# Fitting a minibinder to a greasy helical face of COQ7

A surface made largely of leucine, valine and alanine offers plenty of nonpolar area to bury, but few directional interactions to fix a partner in place. That was the problem posed by this mostly helical site, dotted with lysines and arginines, on the ubiquinone biosynthesis protein COQ7 from an Oceanospirillaceae bacterium. Nothing here was measured; every structure and outcome is a prediction.

Target sequence: MQSFGDIVAPSFVKQSFSRFMLRELRSDHAGEMGAVYIYKGVLAVTRDARVRNFAHNHLATEIQHLYFFDQWLPSNQHSKLIALWKLSGFLLGALSALMGKKVLFITIAAVETFVVKHYAQQINYLQTQGSQQEQALLPILEQLQAEEQHHRDDAEGRLMPNGPLAKLWCAVVGCGSALAVTIAKRV

Starting binder, 91 residues in four helices: QKKKEEMLKEAEEDFKEAAKSLGFSKDEFKKLLKDFAKTNSREAYKSFADFFYSAVAKVLKKNGVDLDEFPKGRKQVDKALEKFIEEERKR

The two are predicted to dock like this:
Amino acid sequence: MQSFGDIVAPSFVKQSFSRFMLRELRSDHAGEMGAVYIYKGVLAVTRDARVRNFAHNHLATEIQHLYFFDQWLPSNQHSKLIALWKLSGFLLGALSALMGKKVLFITIAAVETFVVKHYAQQINYLQTQGSQQEQALLPILEQLQAEEQHHRDDAEGRLMPNGPLAKLWCAVVGCGSALAVTIAKRV
Amino acid sequence: QKKKEEMLKEAEEDFKEAAKSLGFSKDEFKKLLKDFAKTNSREAYKSFADFFYSAVAKVLKKNGVDLDEFPKGRKQVDKALEKFIEEERKR
């Protein structure tokens, strides 16, 4: 897998970013922390070797994403609710894994679908309204989106036809993700 | 993709109704979340986990799924949660 670490990010300069982008970046850091803890929650409860391999492979990528935001984005721009995002991710991962590997793959596919769309909206903003300085983030956001799309496609490739419980759980996850991002942008 | 988006929109309405029936004030919830982030207390972690379970259980029950019928799964998650809390409080 190509590492996004091959892309050189501009130095973080707060004045280069609109308030909109600063809120978006805050939510991106929070989301990557949540994603790391989804897989930690899965690994805390599952004994299925195939699920564990899936989780370890995805976790490795999410750790790289989190590391980038952790070191690039100053701590005063991080969400004040980081512990909550860790806990929410952990609970989501653990609960979905215990409900079965099908529910887990549906959960991951739903989360990654939301994340891919979230990054797409940021990329569109930068392309149409972003300043020249903000547009320097495009290669980074595009790589993040591509890697999350690969995670989505991996989870979807493991799915079988859905039942009513799977549909409901997917919807709960999608709504929860949207709510978490809304909060993380402001806090 | 299309089927998942439609399912998401349908459940958004169920989730909104569940949130209303839980009766939480937007301002009270924000204050609780901010206090959670400041205290790092065992009680704060457990309170939020209980909220998380309650919100999920309510939405599932309105759609014919009773989460209380999975008691062993809940025990496993609770056990993992205790370890998570211990690890996070050491940091």

Each step made substitutions in the incumbent, the best binder so far.

## The first helix and the polar contacts

Step 1, A18E+K30F, replaced two binder residues that had no steady contact with the target. Following these substitutions, the complex showed improved predicted binding, and the variant became the incumbent. Glu18 lay against target Leu179 and hydrogen-bonded to Thr182, while the first helix also gained contacts with target Lys80, Arg186 and Val187. Phe30 found no steady partner. Better seating of that helix may explain the gain, though neither substitution was isolated.

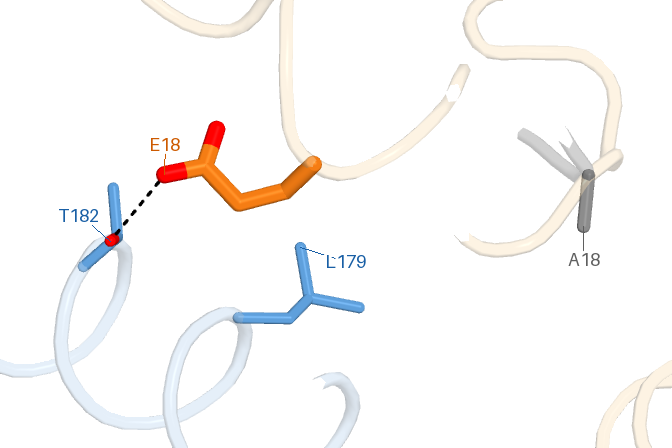
A18E beside target Leu179 and Thr182, with the old binder laid onto the new pose, the old side chain gray, the new one orange and target residues blue. Each close-up shows one of several predicted models, with close polar atoms joined by dashes; the text goes by what most predictions agree on, which may be fewer bonds.

Step 2 was L33I+E88K. Binder Leu33 had touched target Leu84 and Ile183, while Glu88 had made a hydrogen bond to target Tyr37 and a salt bridge to Lys86. Relative to the incumbent, predicted binding deteriorated sharply. The variant could not be placed reliably, plausibly because a lysine facing target Lys86 turned attraction into repulsion.

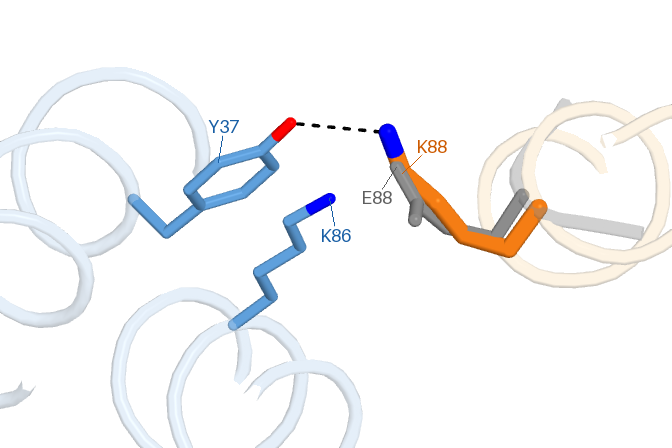
E88K with target Tyr37 and Lys86.

## The third helix and the aromatic positions

In step 3, F29L+Y45Q, binder Phe29 had rested on target Leu179 and Ile183, and Tyr45 on target Leu87. Taken together, the pair appeared to disfavor modelled binding strongly. Leu29 only grazed target Leu179, although Gln45 still reached Leu87. Losing two rings probably left nonpolar surface less well covered, despite new contacts elsewhere.

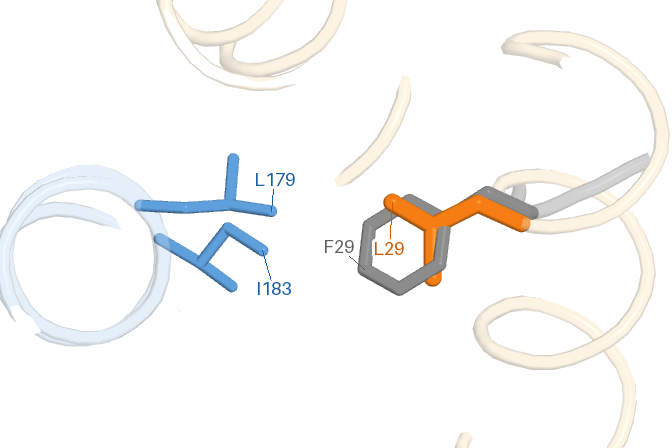
F29L with target Leu179 and Ile183.

Step 4, D50N, altered a binder aspartate with no lasting target contact. Judged against the incumbent, the predicted hold was neither firmer nor looser, and the substitution was not kept. Asn50 also lacked a partner, suggesting that this charge mattered little.

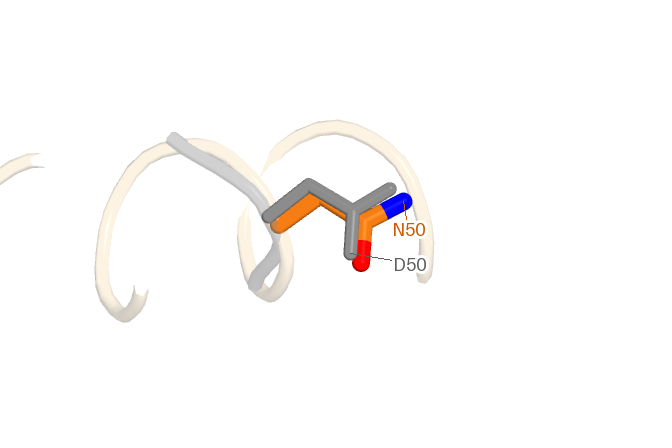
D50N, with no target residue near enough to draw.

Step 5 was F15Y+L81D. Binder Phe15 had leaned on target Leu179, and Leu81 had brushed target Leu87, Phe90 and Leu91. The variant was expected to fall far short of the incumbent in binding. No dependable pose emerged. A carboxylate beside a greasy patch is costly to strip of water, which offers one explanation, but the added hydroxyl could also have contributed.

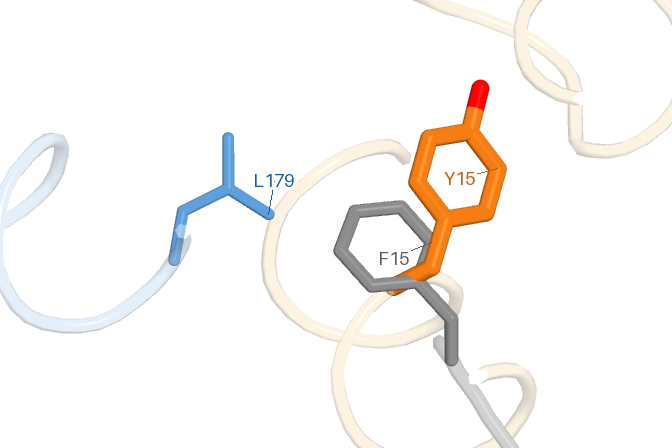
F15Y near target Leu179, with the variant laid onto the earlier design's pose.

In step 6, F48R+R91Y, binder Phe48 had covered target Leu84 and Leu87, while Arg91 had sat near the like charge of target Lys86. Computation suggested much poorer binding. Arg48 retained only target Leu87, and Tyr91 made no steady contact. Placing a charge among leucines probably outweighed any relief of repulsion.

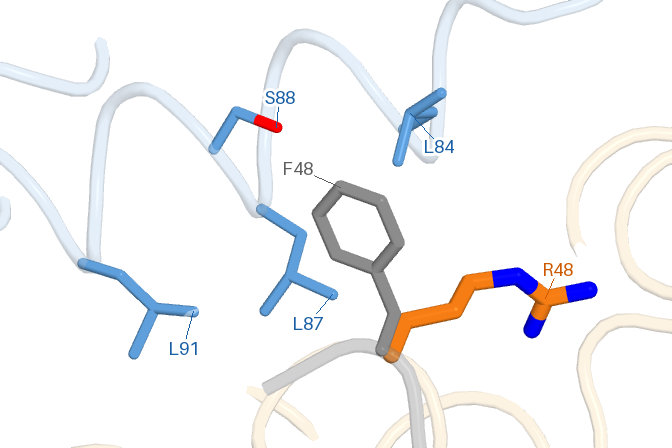
F48R with target Leu84, Leu87, Ser88 and Leu91.

Step 7, F15L+F48V+F84Y, changed three binder rings. Phe15 had contacted target Leu179; Phe48, target Leu84 and Leu87; and Phe84, target Tyr37, Lys86, Leu87 and Phe90. Afterward, the complex showed severely impaired predicted binding. With no reliable pose, the effect of two smaller side chains could not be separated from that of the new hydroxyl.

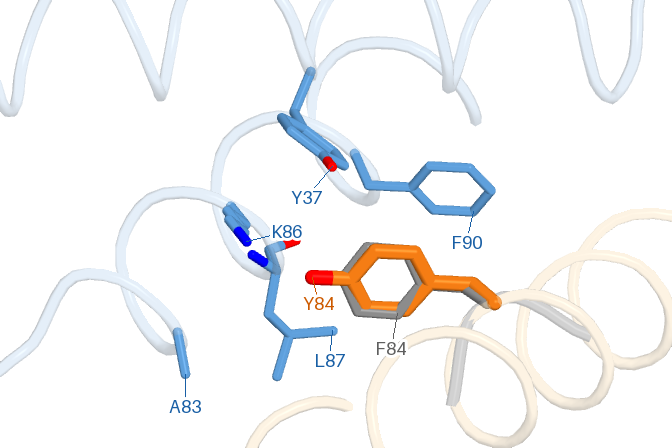
F84Y with target Tyr37, Ala83, Lys86, Leu87 and Phe90.

## Along target Leu165 to Arg186

Step 8 was F15L+F29S+V65I. Both binder phenylalanines had touched target Leu179, with Phe29 also reaching Ile183, and Val65 had met target Leu165. Relative to the incumbent, modelled binding deteriorated. Ile65 kept its contact, but Leu15 scarcely reached target Leu179, Ser29 had no steady partner, and first-helix contacts with target Lys80, Arg186 and Val187 were lost. Shrinking both rings may have unseated that helix.

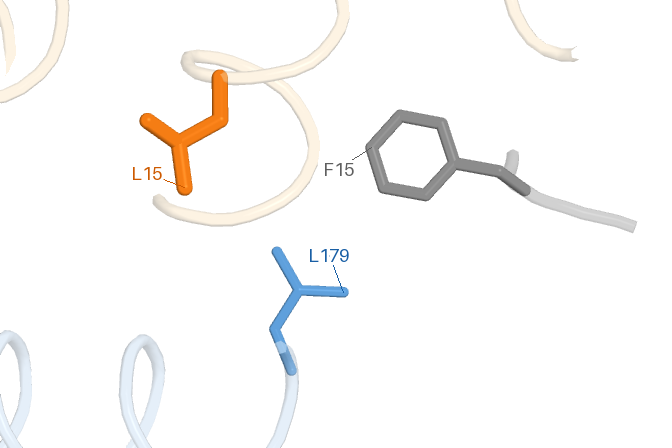
F15L near target Leu179, with the old binder laid onto the new pose.

Step 9, F29L+L60V, again replaced the binder ring over target Leu179 and Ile183, along with a leucine against target Trp169. Together, the substitutions appeared binding-neutral in the prediction and were not kept. Leu29 retained target Leu179, and Val60 retained Trp169. Contacts gained elsewhere, with target Ile183 and Ser88, perhaps offset losses at Leu165 and Leu168. This tolerance cast suspicion on Y45Q in step 3.

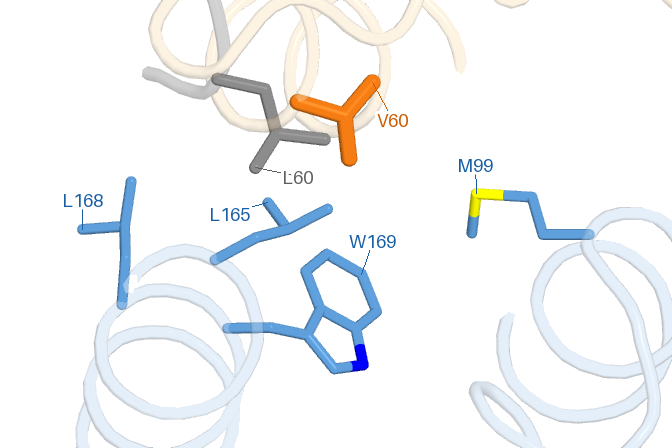
L60V with target Met99, Leu165, Leu168 and Trp169.

In step 10, D14E+F15V, binder Asp14 had formed a salt bridge with target Arg186, and Phe15 had rested on target Leu179. The predicted hold was firmer, making this variant the incumbent. Glu14 preserved the bridge, and Val15 touched target Leu179 and Thr182. Binder Glu10 paired with target Arg23, while Ala11 and Glu18 reached target Ile183 and Cys175, respectively. A compact valine may have let the helix settle closer.

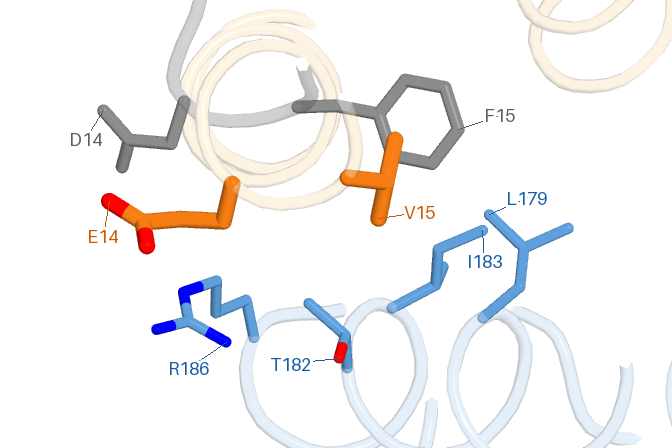
D14E+F15V with target Leu179, Thr182, Ile183 and Arg186.

## Around target Lys80 and Ile183

Step 11 was K4R+F30I. Binder Lys4 had lain against target Lys80, and Phe30 by now touched target Ile183. The variant was expected to fall short of the incumbent in binding. Neither new residue held a steady contact, and packing elsewhere on target Ile183, Cys175 and Leu84 was lost. Isoleucine's shorter reach or arginine's bulkier charged tip could have been responsible.

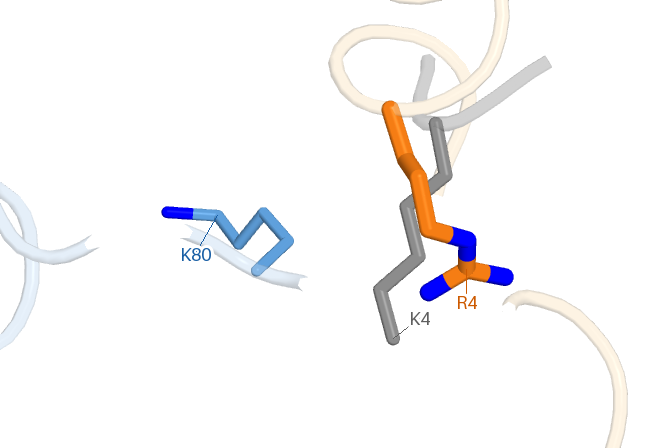
K4R with target Lys80.

In step 12, F29L+A37Y, binder Phe29 had covered target Leu179 and Ile183, while Ala37 had skimmed target Leu81. Computation suggested essentially unchanged binding, so the incumbent stayed. Tyr37 spread across target Lys80, Leu81 and Val187, but Leu29 only brushed the old ring's partners. The gain and loss may have cancelled.

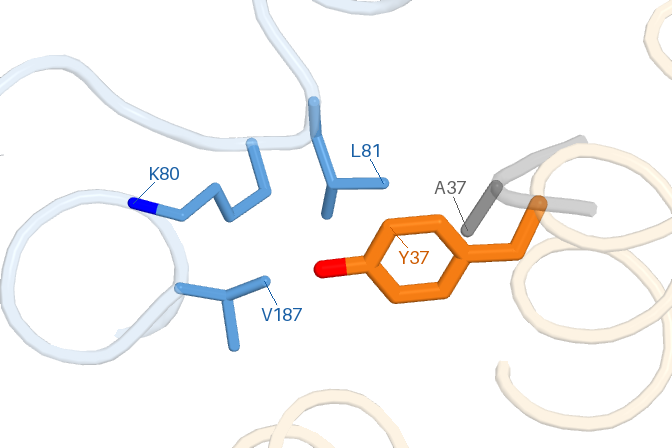
A37Y with target Lys80, Leu81 and Val187.

Step 13, K4L, replaced the binder lysine lying against target Lys80. Following this substitution, the complex showed improved predicted binding, and it was carried forward. Leu4 kept the contact, although binder Ala11 lost target Arg186. Leucine probably suited the target lysine's hydrocarbon stem without bringing the like charge carried by lysine or arginine.

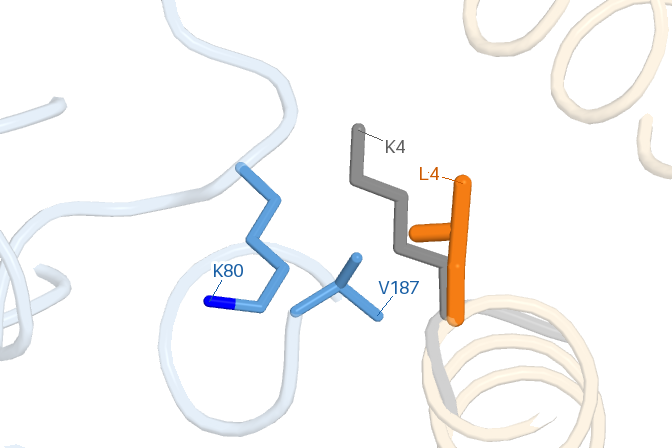
K4L with target Lys80 and Val187.

Step 14, V15F, restored the original ring where binder Val15 had touched target Leu179. Relative to the incumbent, predicted binding deteriorated. Phe15 still met Leu179, and binder Glu10 gained a salt bridge to target Arg19, but binder Ala11 and Phe30 both lost target Ile183. This isolated a preference for valine, perhaps because the ring propped its neighbors away from the surface.

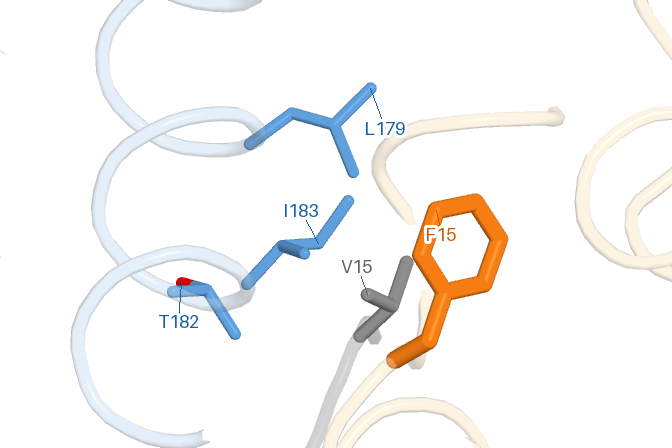
V15F with target Leu179, Thr182 and Ile183.

## The leucine patch and the fourth helix

Step 15 was L33I+F48Y+G73A. Binder Leu33 had contacted target Leu84 and Ile183; Phe48, target Leu84, Leu87 and Leu91; and Gly73, faintly, target Leu98. Taken as a set, the substitutions appeared to favor modelled binding, and all were kept. Tyr48 preserved the ring's contacts and hydrogen-bonded to target Ser88. Ile33 retained target Leu84, and Ala73 grazed target Leu95 and Leu98. The hydrogen bond and alanine's helix preference were plausible contributors, though neither was isolated. The acceptance of Ile33 pointed toward E88K as the trouble in step 2.

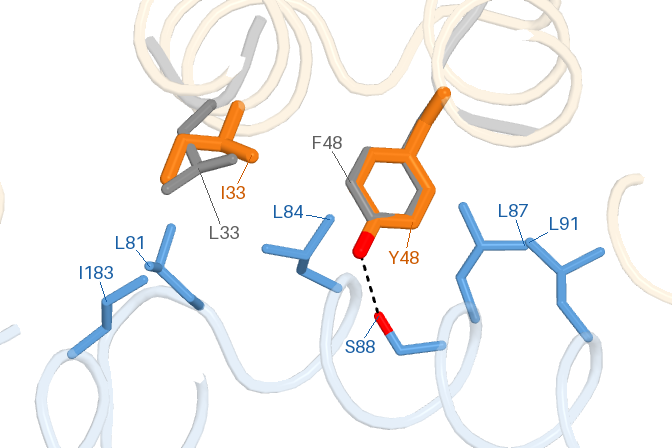
L33I+F48Y with target Leu81, Leu84, Leu87, Ser88, Leu91 and Ile183.

Step 16, K90S, changed a binder lysine without a steady target partner. Judged against the incumbent, the predicted hold was about the same, and the substitution was dropped. Ser90 likewise made no lasting contact, which probably explained the indifference.

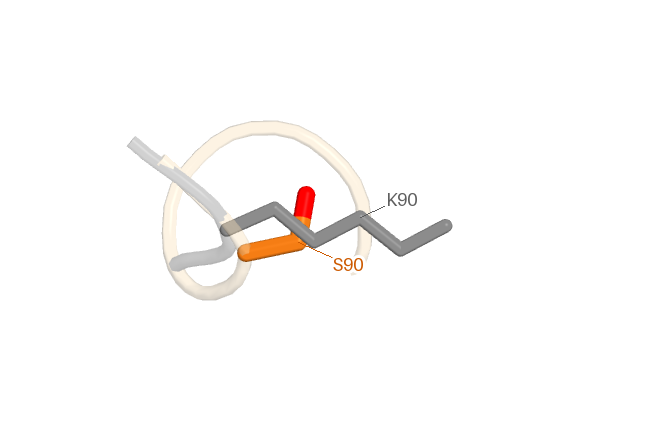
K90S, with no target residue close enough to show.

## The whole interface

The best design came from step 15 and carried K4L+D14E+F15V+A18E+K30F+L33I+F48Y+G73A. It was predicted to bind far better than the starting binder.

Final sequence: QKKLEEMLKEAEEEVKEEAKSLGFSKDEFFKLIKDFAKTNSREAYKSYADFFYSAVAKVLKKNGVDLDEFPKARKQVDKALEKFIEEERKR

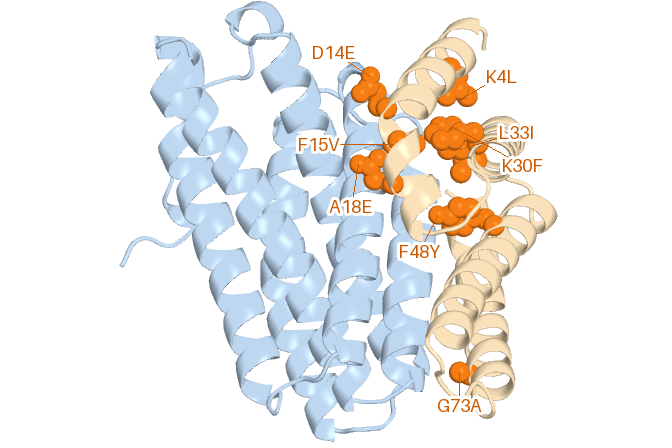
The final complex, with the target pale blue, the binder pale orange and side chains that differ from the start as orange spheres.

The predictions favored broad nonpolar coverage, with binder aromatics at 36, 45, 48, 52 and 84 over the target's leucine-rich helix, and at 29 and 30 near target Ile183. Leucine at 29 was tolerated in some combinations. The binder's first helix did best with an uncharged leucine at 4 and a compact valine at 15. Key polar groups in the favored design had matching partners: binder Glu14 with target Arg186, Tyr48 with target Ser88, and Glu88 with target Tyr37 and Lys86.

The predictions disfavored phenylalanine at binder position 15. Less certainly, because these changes came in combinations, they also argued against charges at 48 or 81, a positive charge at 88, and polar, nonaromatic replacements for the rings at 29 and 45.